Student: The target is the endoribonuclease YoeB from Lactobacillaceae, with this sequence: MSYKIILIKQAKKDLKKYRGTPYVNTINEILKTIHNNPYEPTNSFEKLMPPGDGYYSRRINIQDRIVYKINSEEKLVTIFSVKGHYK

The starting nanobody is: QVQLQESGGGLVQAGGSLRLSCAASGGTSSINAMGWFRQAPGKEREFVAASIWSSGSTYYADSVRGRFTISRDNAKNTVYLEMNSLKPEDTAVYYCAANRLFIDSDFDQDLFEFWGQGTQVTVSS

A model of the two together, with the target as the first chain:
Amino acid sequence: MSYKIILIKQAKKDLKKYRGTPYVNTINEILKTIHNNPYEPTNSFEKLMPPGDGYYSRRINIQDRIVYKINSEEKLVTIFSVKGHYK
Amino acid sequence: QVQLQESGGGLVQAGGSLRLSCAASGGTSSINAMGWFRQAPGKEREFVAASIWSSGSTYYADSVRGRFTISRDNAKNTVYLEMNSLKPEDTAVYYCAANRLFIDSDFDQDLFEFWGQGTQVTVSS
């Protein structure tokens, strides 16, 4: 059971910034996890506050995370950010 | 890191066919997508077709759907673009591109990490 991943414009810009860094491998591993099961309880999987907004995250490193929403009916994940700050 | 080598470009009459090849080498086990973009003189580079390793899916720009076919040889990390029913509007430099990121629904050139040198396709009327 697999999910289609789309990115908003900002998330594309965020990903471009990681080119040539060692974090590309971690990001790709997280993207594969999201594709297979966006609810997989690994890689610091977290539902973000406020929970009613429906955002989830997974950590790339201490400072950065991938933030996304899940549409389970459409089997679709939308990535909103690849870089962020602590909440 | 990953290097891409195109071949198969040339001059062909309208209605004719060409087959482009793009072989990837160096670090190829991490490639998830390979595909083709093209750029005509004075125009922006545009998406043509892509093959996604992880899903097996293929994608085409509307302007080439039904006329072009992308295929791949996973063992050789090579993609092919069969171009049929060629039109003068297909005249362009065709670039092979590859991406390691696991993204299968967006073919923005800014997401493609590796690029070939390009091969000229000229379709005469």

Tutor: All the structures and outcomes here are computed, and none is measured in a lab.

Student: Numbering each chain sequentially, the first round makes L101G, F102L and F112W in the nanobody's CDR3 loop. How would you classify the variant?

Tutor: As affinity-reducing in the prediction, so the starting design remains the template, the best so far on which each round builds. In it, Leu101 rests against target Leu31, Phe102 against target Leu31, Lys32 and His35, and the backbone of Phe112 hydrogen-bonds to target Arg19. The variant has no reliable docking, perhaps because smaller side chains at 101 and 102 cover less of the target's helix.

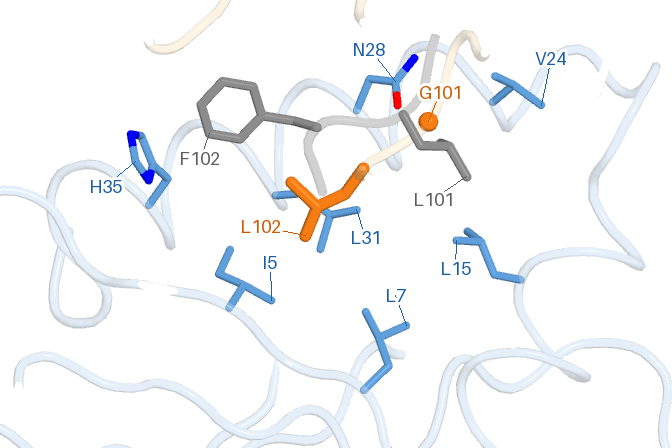
L101G and F102L near target Leu31 and His35, with old side chains gray, new ones orange and target residues blue. Dashes in these pictures mark polar contacts in a single prediction; some don't hold up in repeat predictions, and the text doesn't count them.

Student: Is binding worse or better with I103G, S105N and F112W?

Tutor: Worse, as modelled. The binder's Ile103 lies against Leu7 on a target strand, while Ser105 touches target Lys4 and hydrogen-bonds to the Ile5 backbone. Glycine offers no side chain to cover Leu7, a plausible cost, but the variant's placement is too uncertain to tell.

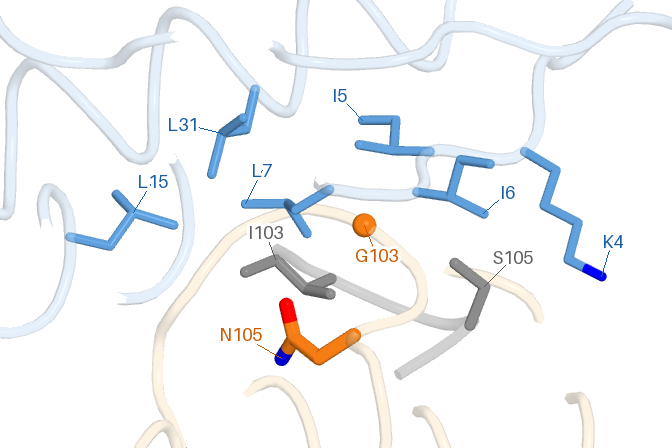
I103G and S105N, overlaid on the template's pose, near target Lys4, Ile5 and Leu7.

Student: Summarise the consequence of L101I, F102T and S105V.

Tutor: Reduced predicted binding, with no dependable pose. Threonine is too short to replace the binder's Phe102 ring, and valine lacks the hydroxyl of Ser105, though no single substitution can be blamed.

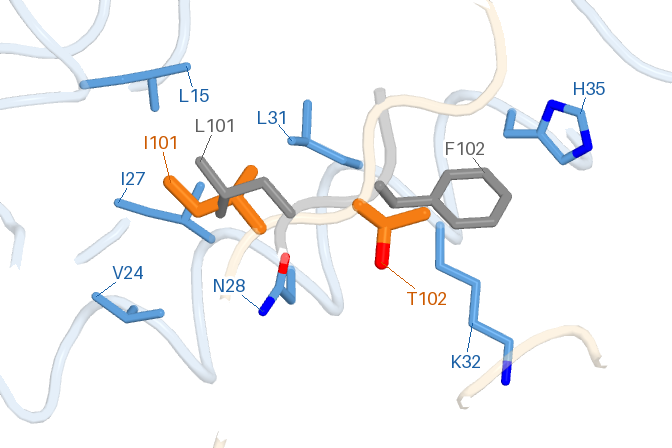
L101I and F102T near target Leu31, Lys32 and His35.

Student: How do D106Q, Q109R and L111H classify?

Tutor: As affinity-reducing, by prediction. The binder's Asp106 forms a salt bridge with target Lys12, Leu111 leans on the same lysine, and Gln109 grazes target Arg19. Removing an acid and adding a base probably suits this positive surface poorly, although the new contacts are unresolved.

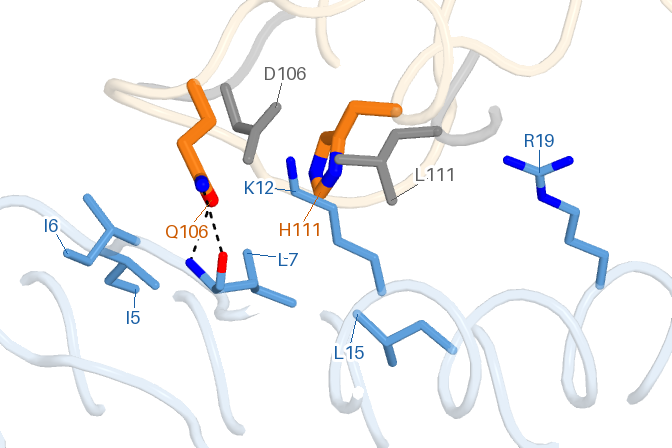
D106Q and L111H near target Lys12 and Arg19.

Student: Worse or better with F102I, S105G and L111R?

Tutor: Predicted binding is worse, and the binder finds no convincing position. It gives up the ring at 102 and the hydroxyl at 105, while its Arg111 could repel target Lys12, where leucine used to lie.

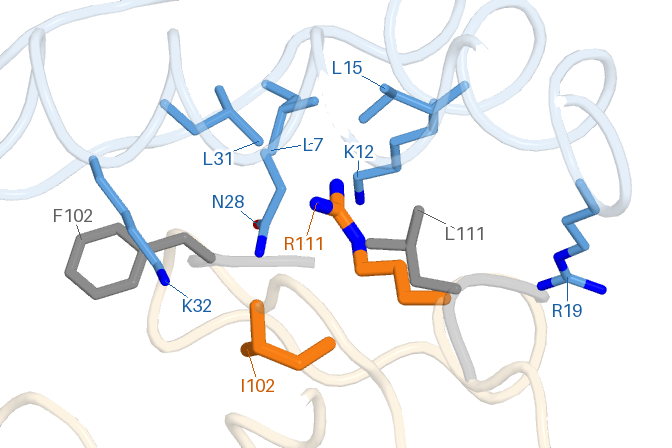
F102I and L111R, overlaid on the template's pose, near target Lys12, Leu31 and Lys32.

Student: What follows from F102N and S105I?

Tutor: Reduced binding is expected, again without a trustworthy pose. The binder's small, polar Asn102 seems a poor partner for target Leu31, and Ile105 adds bulk where serine met the target's backbone.

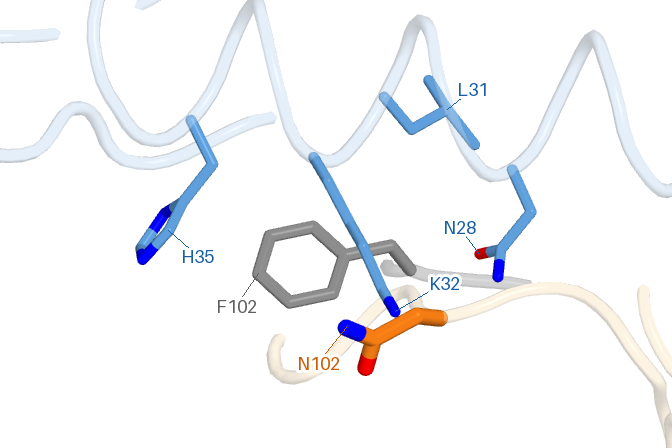
F102N near target Leu31, Lys32 and His35.

Student: Classify L101T, F102L and F112L.

Tutor: Affinity-reducing, as computed, with the docking uncertain. The binder's hydrogen bonds from 102 to target Asn28 and from 112 to target Arg19 use backbone atoms, which leucine retains. I would sooner suspect lost hydrophobic surface or an altered loop shape.

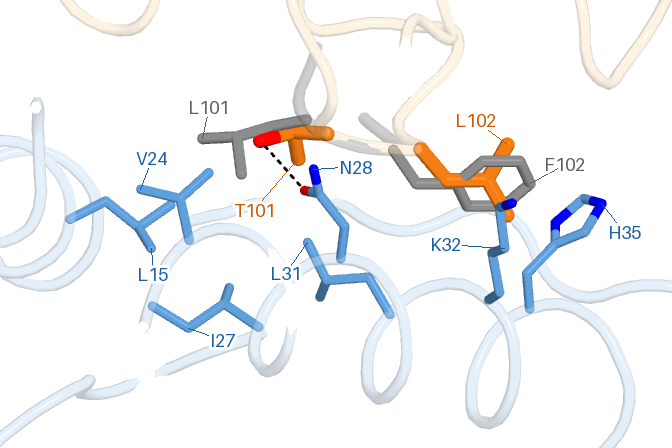
L101T and F102L near target Asn28 and Leu31.

Student: Is it worse or better with L101I, D108Q and E113K?

Tutor: Worse in the prediction, which yields no firm pose. The binder's Asp108 and Glu113 only brush target Lys12 and Arg19, respectively, but charges act at a distance, so neutralising one and reversing the other may weaken attraction. Isoleucine also reshapes the side chain facing target Leu31.

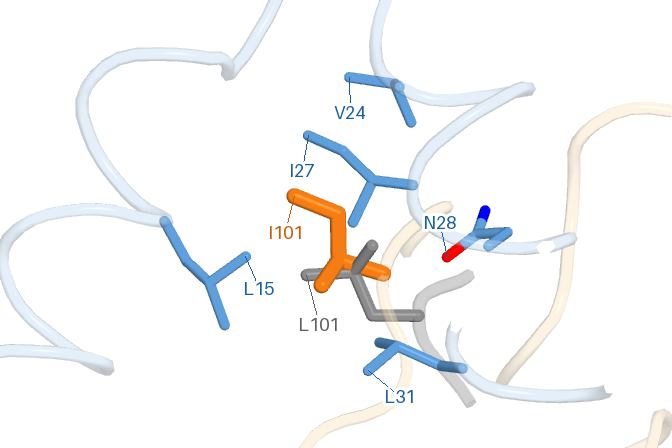
L101I near target Leu15 and Leu31.

Student: Sum up F102V with D108R.

Tutor: Reduced modelled binding, so the template is still the starting design. No credible pose emerges. Valine probably cannot span the helix as the binder's Phe102 does, and Arg108 would bring positive charge near target Lys12.

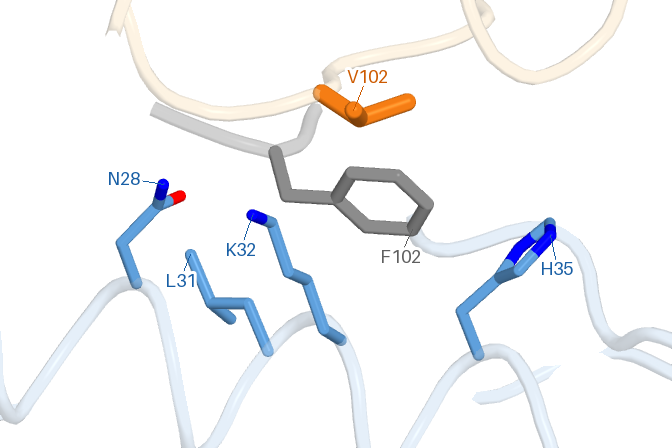
F102V, overlaid on the template's pose, near target Leu31, Lys32 and His35.

Student: Which class fits N32Y, R100V and D110T?

Tutor: Affinity-enhancing, by prediction, and this becomes the template. Binder position 32, in CDR1, has no stable target contact before or after. Val100 keeps the backbone hydrogen bond to target Asn28. Thr110 keeps the one to target Arg19 but loses aspartate's packing and salt bridge with target Lys16. These contacts don't explain the gain, though shedding an arginine near a basic surface might help.

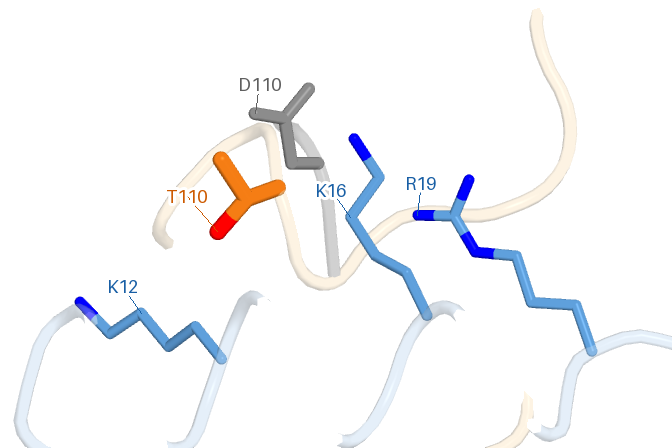
D110T near target Lys12, Lys16 and Arg19.

Student: Worse or better with F102I, D108E and F112Y?

Tutor: Far worse, as predicted, and the pose becomes unreliable. In this template the binder's Asp108 forms a salt bridge with target Lys12. Glutamate keeps the charge but changes the reach, and Phe102 loses its ring too, so the causes are entangled.

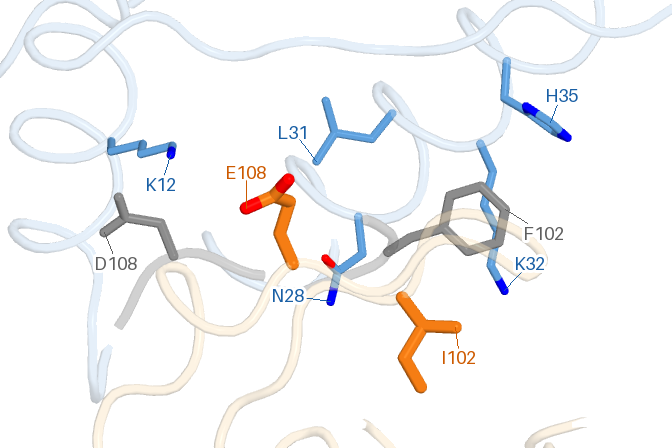
F102I and D108E near target Lys12, Leu31 and His35.

Student: What is the consequence of L101I and D108L?

Tutor: Greatly reduced predicted binding, with no clear docking. The binder's Leu101 now rests on target Leu15, where isoleucine's earlier branching may fit less well. Leu108 cannot form the salt bridge to target Lys12.

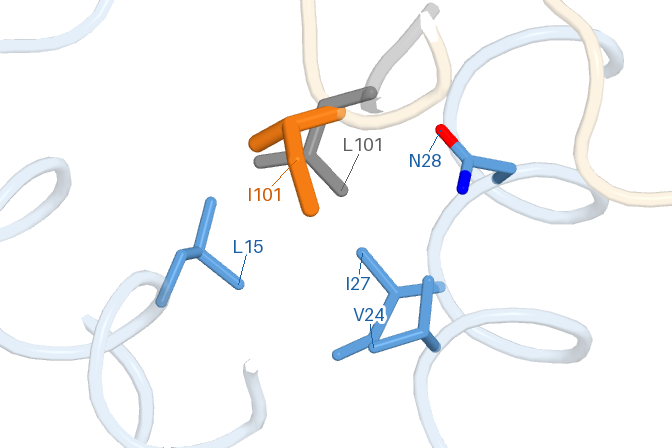
L101I near target Leu15, Val24 and Ile27.

Student: Classify S30N, N99R and L101W.

Tutor: Strongly affinity-enhancing in the prediction, and all three enter the template. Where the binder's leucine packed against target Leu15, Trp101 reaches Leu15, Val24 and Ile27, and its neighbour Phe102 gains packing on target Asn28. Binder positions 30 and 99 make no lasting contact either way. The broad indole ring covering a hydrophobic patch is the likeliest explanation, though it is not tested alone.

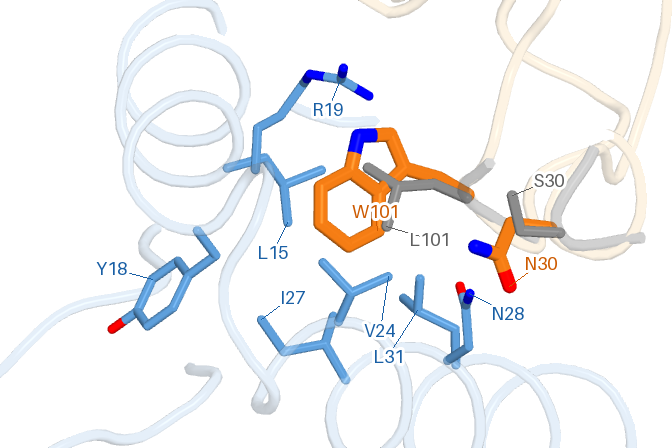
L101W near target Leu15, Val24 and Ile27, together with S30N.

Student: Is binding worse or better with S105K, D106E and F114N?

Tutor: Far worse, as modelled. The binder's Lys105 still touches target Lys4, pairing like charges, and lacks serine's bond to the Ile5 backbone. Glu106 keeps the salt bridge to target Lys12 but loses aspartate's packing on Ile6 and hydrogen bond to the Leu7 backbone. Binder Ile103 also leaves target Leu31, while position 114 has no regular contact before or after. Longer side chains seem to fit this strand badly.

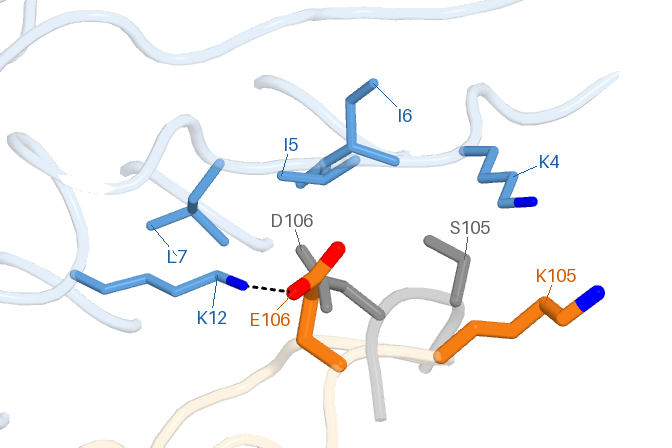
S105K and D106E near target Lys4, Ile6, Leu7 and Lys12.

Student: Summarise V100A, F102W and L111K.

Tutor: Sharply reduced binding is predicted, without a settled pose. The binder's Val100 shrinks beside target Asn28, Trp102 may be too large for phenylalanine's site, and Lys111 could repel target Lys12.

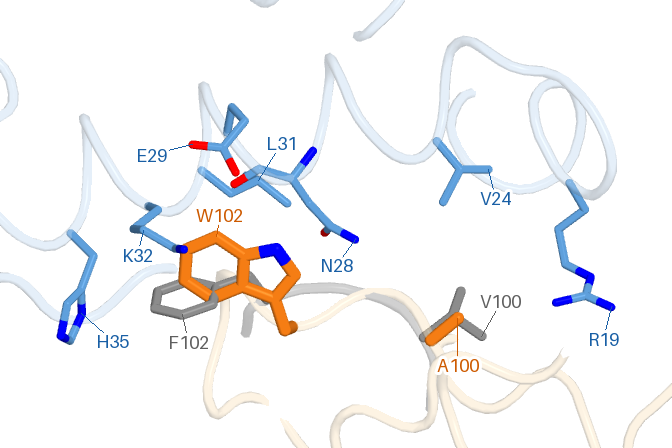
V100A and F102W, overlaid on the template's pose, near target Asn28, Leu31 and His35.

Student: How do Y32P and S105G classify?

Tutor: As affinity-enhancing, by prediction, giving a new template. Binder position 32 still has no consistent contact. Gly105 gives up serine's hydrogen bond and only skims target Lys4, Ile5 and Ile6. Yet the binder's Trp101 gains target Tyr18 and Arg19, and Ile103 trades Leu31 for Ile5, while Phe102 stops packing on Asn28. Glycine may let the loop settle differently, or proline may act indirectly. S105G also appeared in a losing variant, but alongside F102I and L111R.

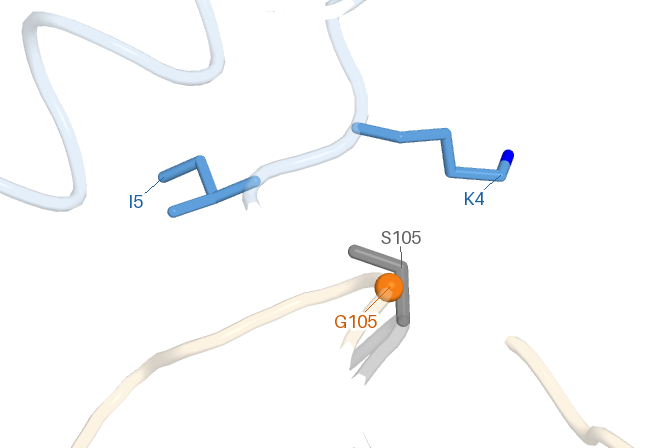
S105G near target Lys4 and Ile5.

Student: Worse or better with W101L and G105D?

Tutor: Far worse in the prediction. The binder's Trp101 covers target Leu15, Tyr18, Arg19, Val24 and Ile27, whereas leucine reaches just Leu15 and Leu31. Binder Val100, Ile103 and Asp104 also lose their packing on target Val24, Ile5 and His35, respectively. Asp105 gains a salt bridge to target Lys4, which apparently cannot make up for the lost packing.

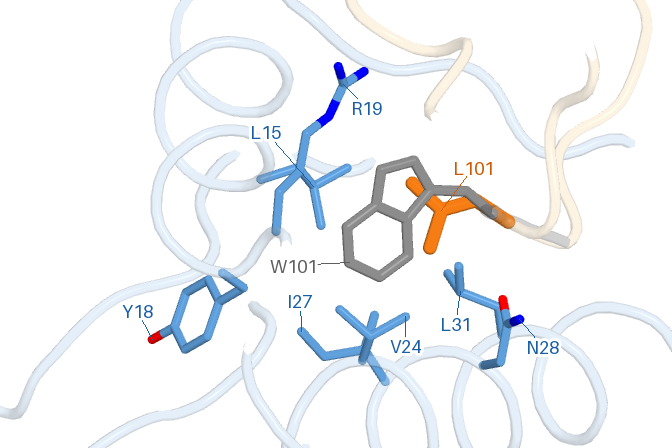
W101L near target Leu15, Tyr18, Val24 and Leu31.

Student: What follows from D106M, L111Y and E113Q?

Tutor: Much reduced predicted binding, and no reliable placement. In the template, the binder's Asp106 hydrogen-bonds to the backbones of target Ile5 and Leu7 and pairs with Lys12, while Glu113 pairs with Arg19. Removing both acids rules out those salt bridges, a likely cost, and tyrosine adds bulk beside target Lys12.

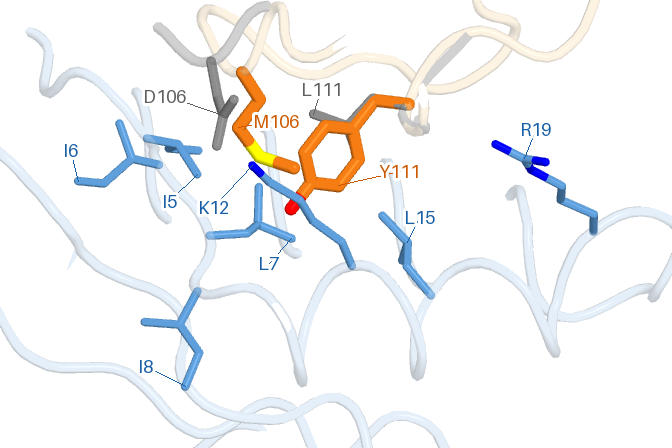
D106M and L111Y, overlaid on the template's pose, near target Leu7, Lys12 and Arg19.

Student: Classify D104F with L111Y.

Tutor: Strongly affinity-reducing, as computed. The binder's Phe104 keeps aspartate's backbone pairing with target Ile5 and its contact with His35. Tyr111 still touches target Lys12 and adds packing and a hydrogen bond at Leu7. However, binder Trp101 loses target Arg19, and Phe102 loses Leu31 and His35 while gaining Asn28. The added bulk may pull the loop off its hydrophobic anchors.

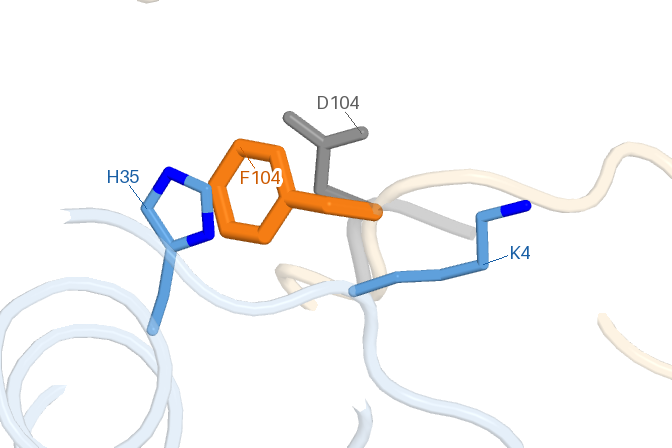
D104F near target Lys4 and His35.

Student: Which design is best overall?

Tutor: The template that emerges from Y32P and S105G. It carries S30N, N32P, N99R, R100V, L101W, S105G and D110T, and is predicted to bind far better than the start, with a confidently modelled interface.

Its sequence is: QVQLQESGGGLVQAGGSLRLSCAASGGTSNIPAMGWFRQAPGKEREFVAASIWSSGSTYYADSVRGRFTISRDNAKNTVYLEMNSLKPEDTAVYYCAARVWFIDGDFDQTLFEFWGQGTQVTVSS

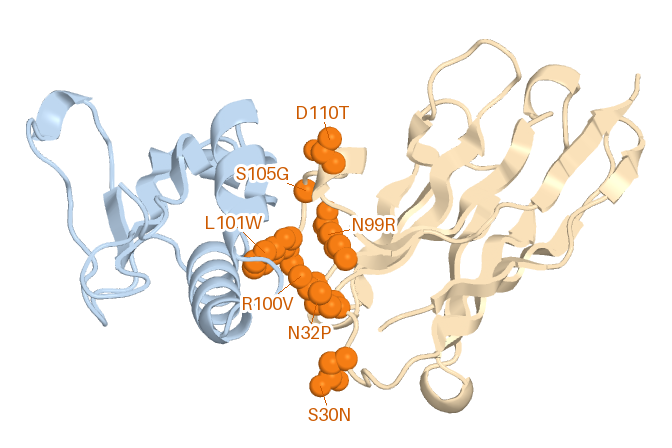
The final complex, with the target pale blue, the binder pale orange and side chains that differ from the start as orange spheres.

Student: What does this target want from a binder?

Tutor: The predictions favor a CDR3 with hydrophobic anchors: a large aromatic Trp101 on the target's Leu15, Val24 and Ile27 patch, Phe102 across target Leu31, Lys32 and His35, and Ile103 on target Ile5 and Leu7. Binder Asp104 and Asp106 pair backbone to backbone with target Ile5, with a minimal residue between them. Binder Asp106 and Asp108 supply acids for target Lys12, which Leu111 also packs against, and Glu113 supplies one for Arg19. The backbones of binder Val100 and Phe102 hold target Asn28, that of Thr110 holds Arg19, and Tyr59 in CDR2 hydrogen-bonds to target Lys4.

They disfavor replacing Phe102, shrinking position 101, adding bulk at 104 to 106 or 111, and removing those acids or placing positive charge near target Lys12 and Arg19. Since every substitution comes with others, these preferences are inferences, but preserving the hydrophobic packing appears to matter more than adding a salt bridge.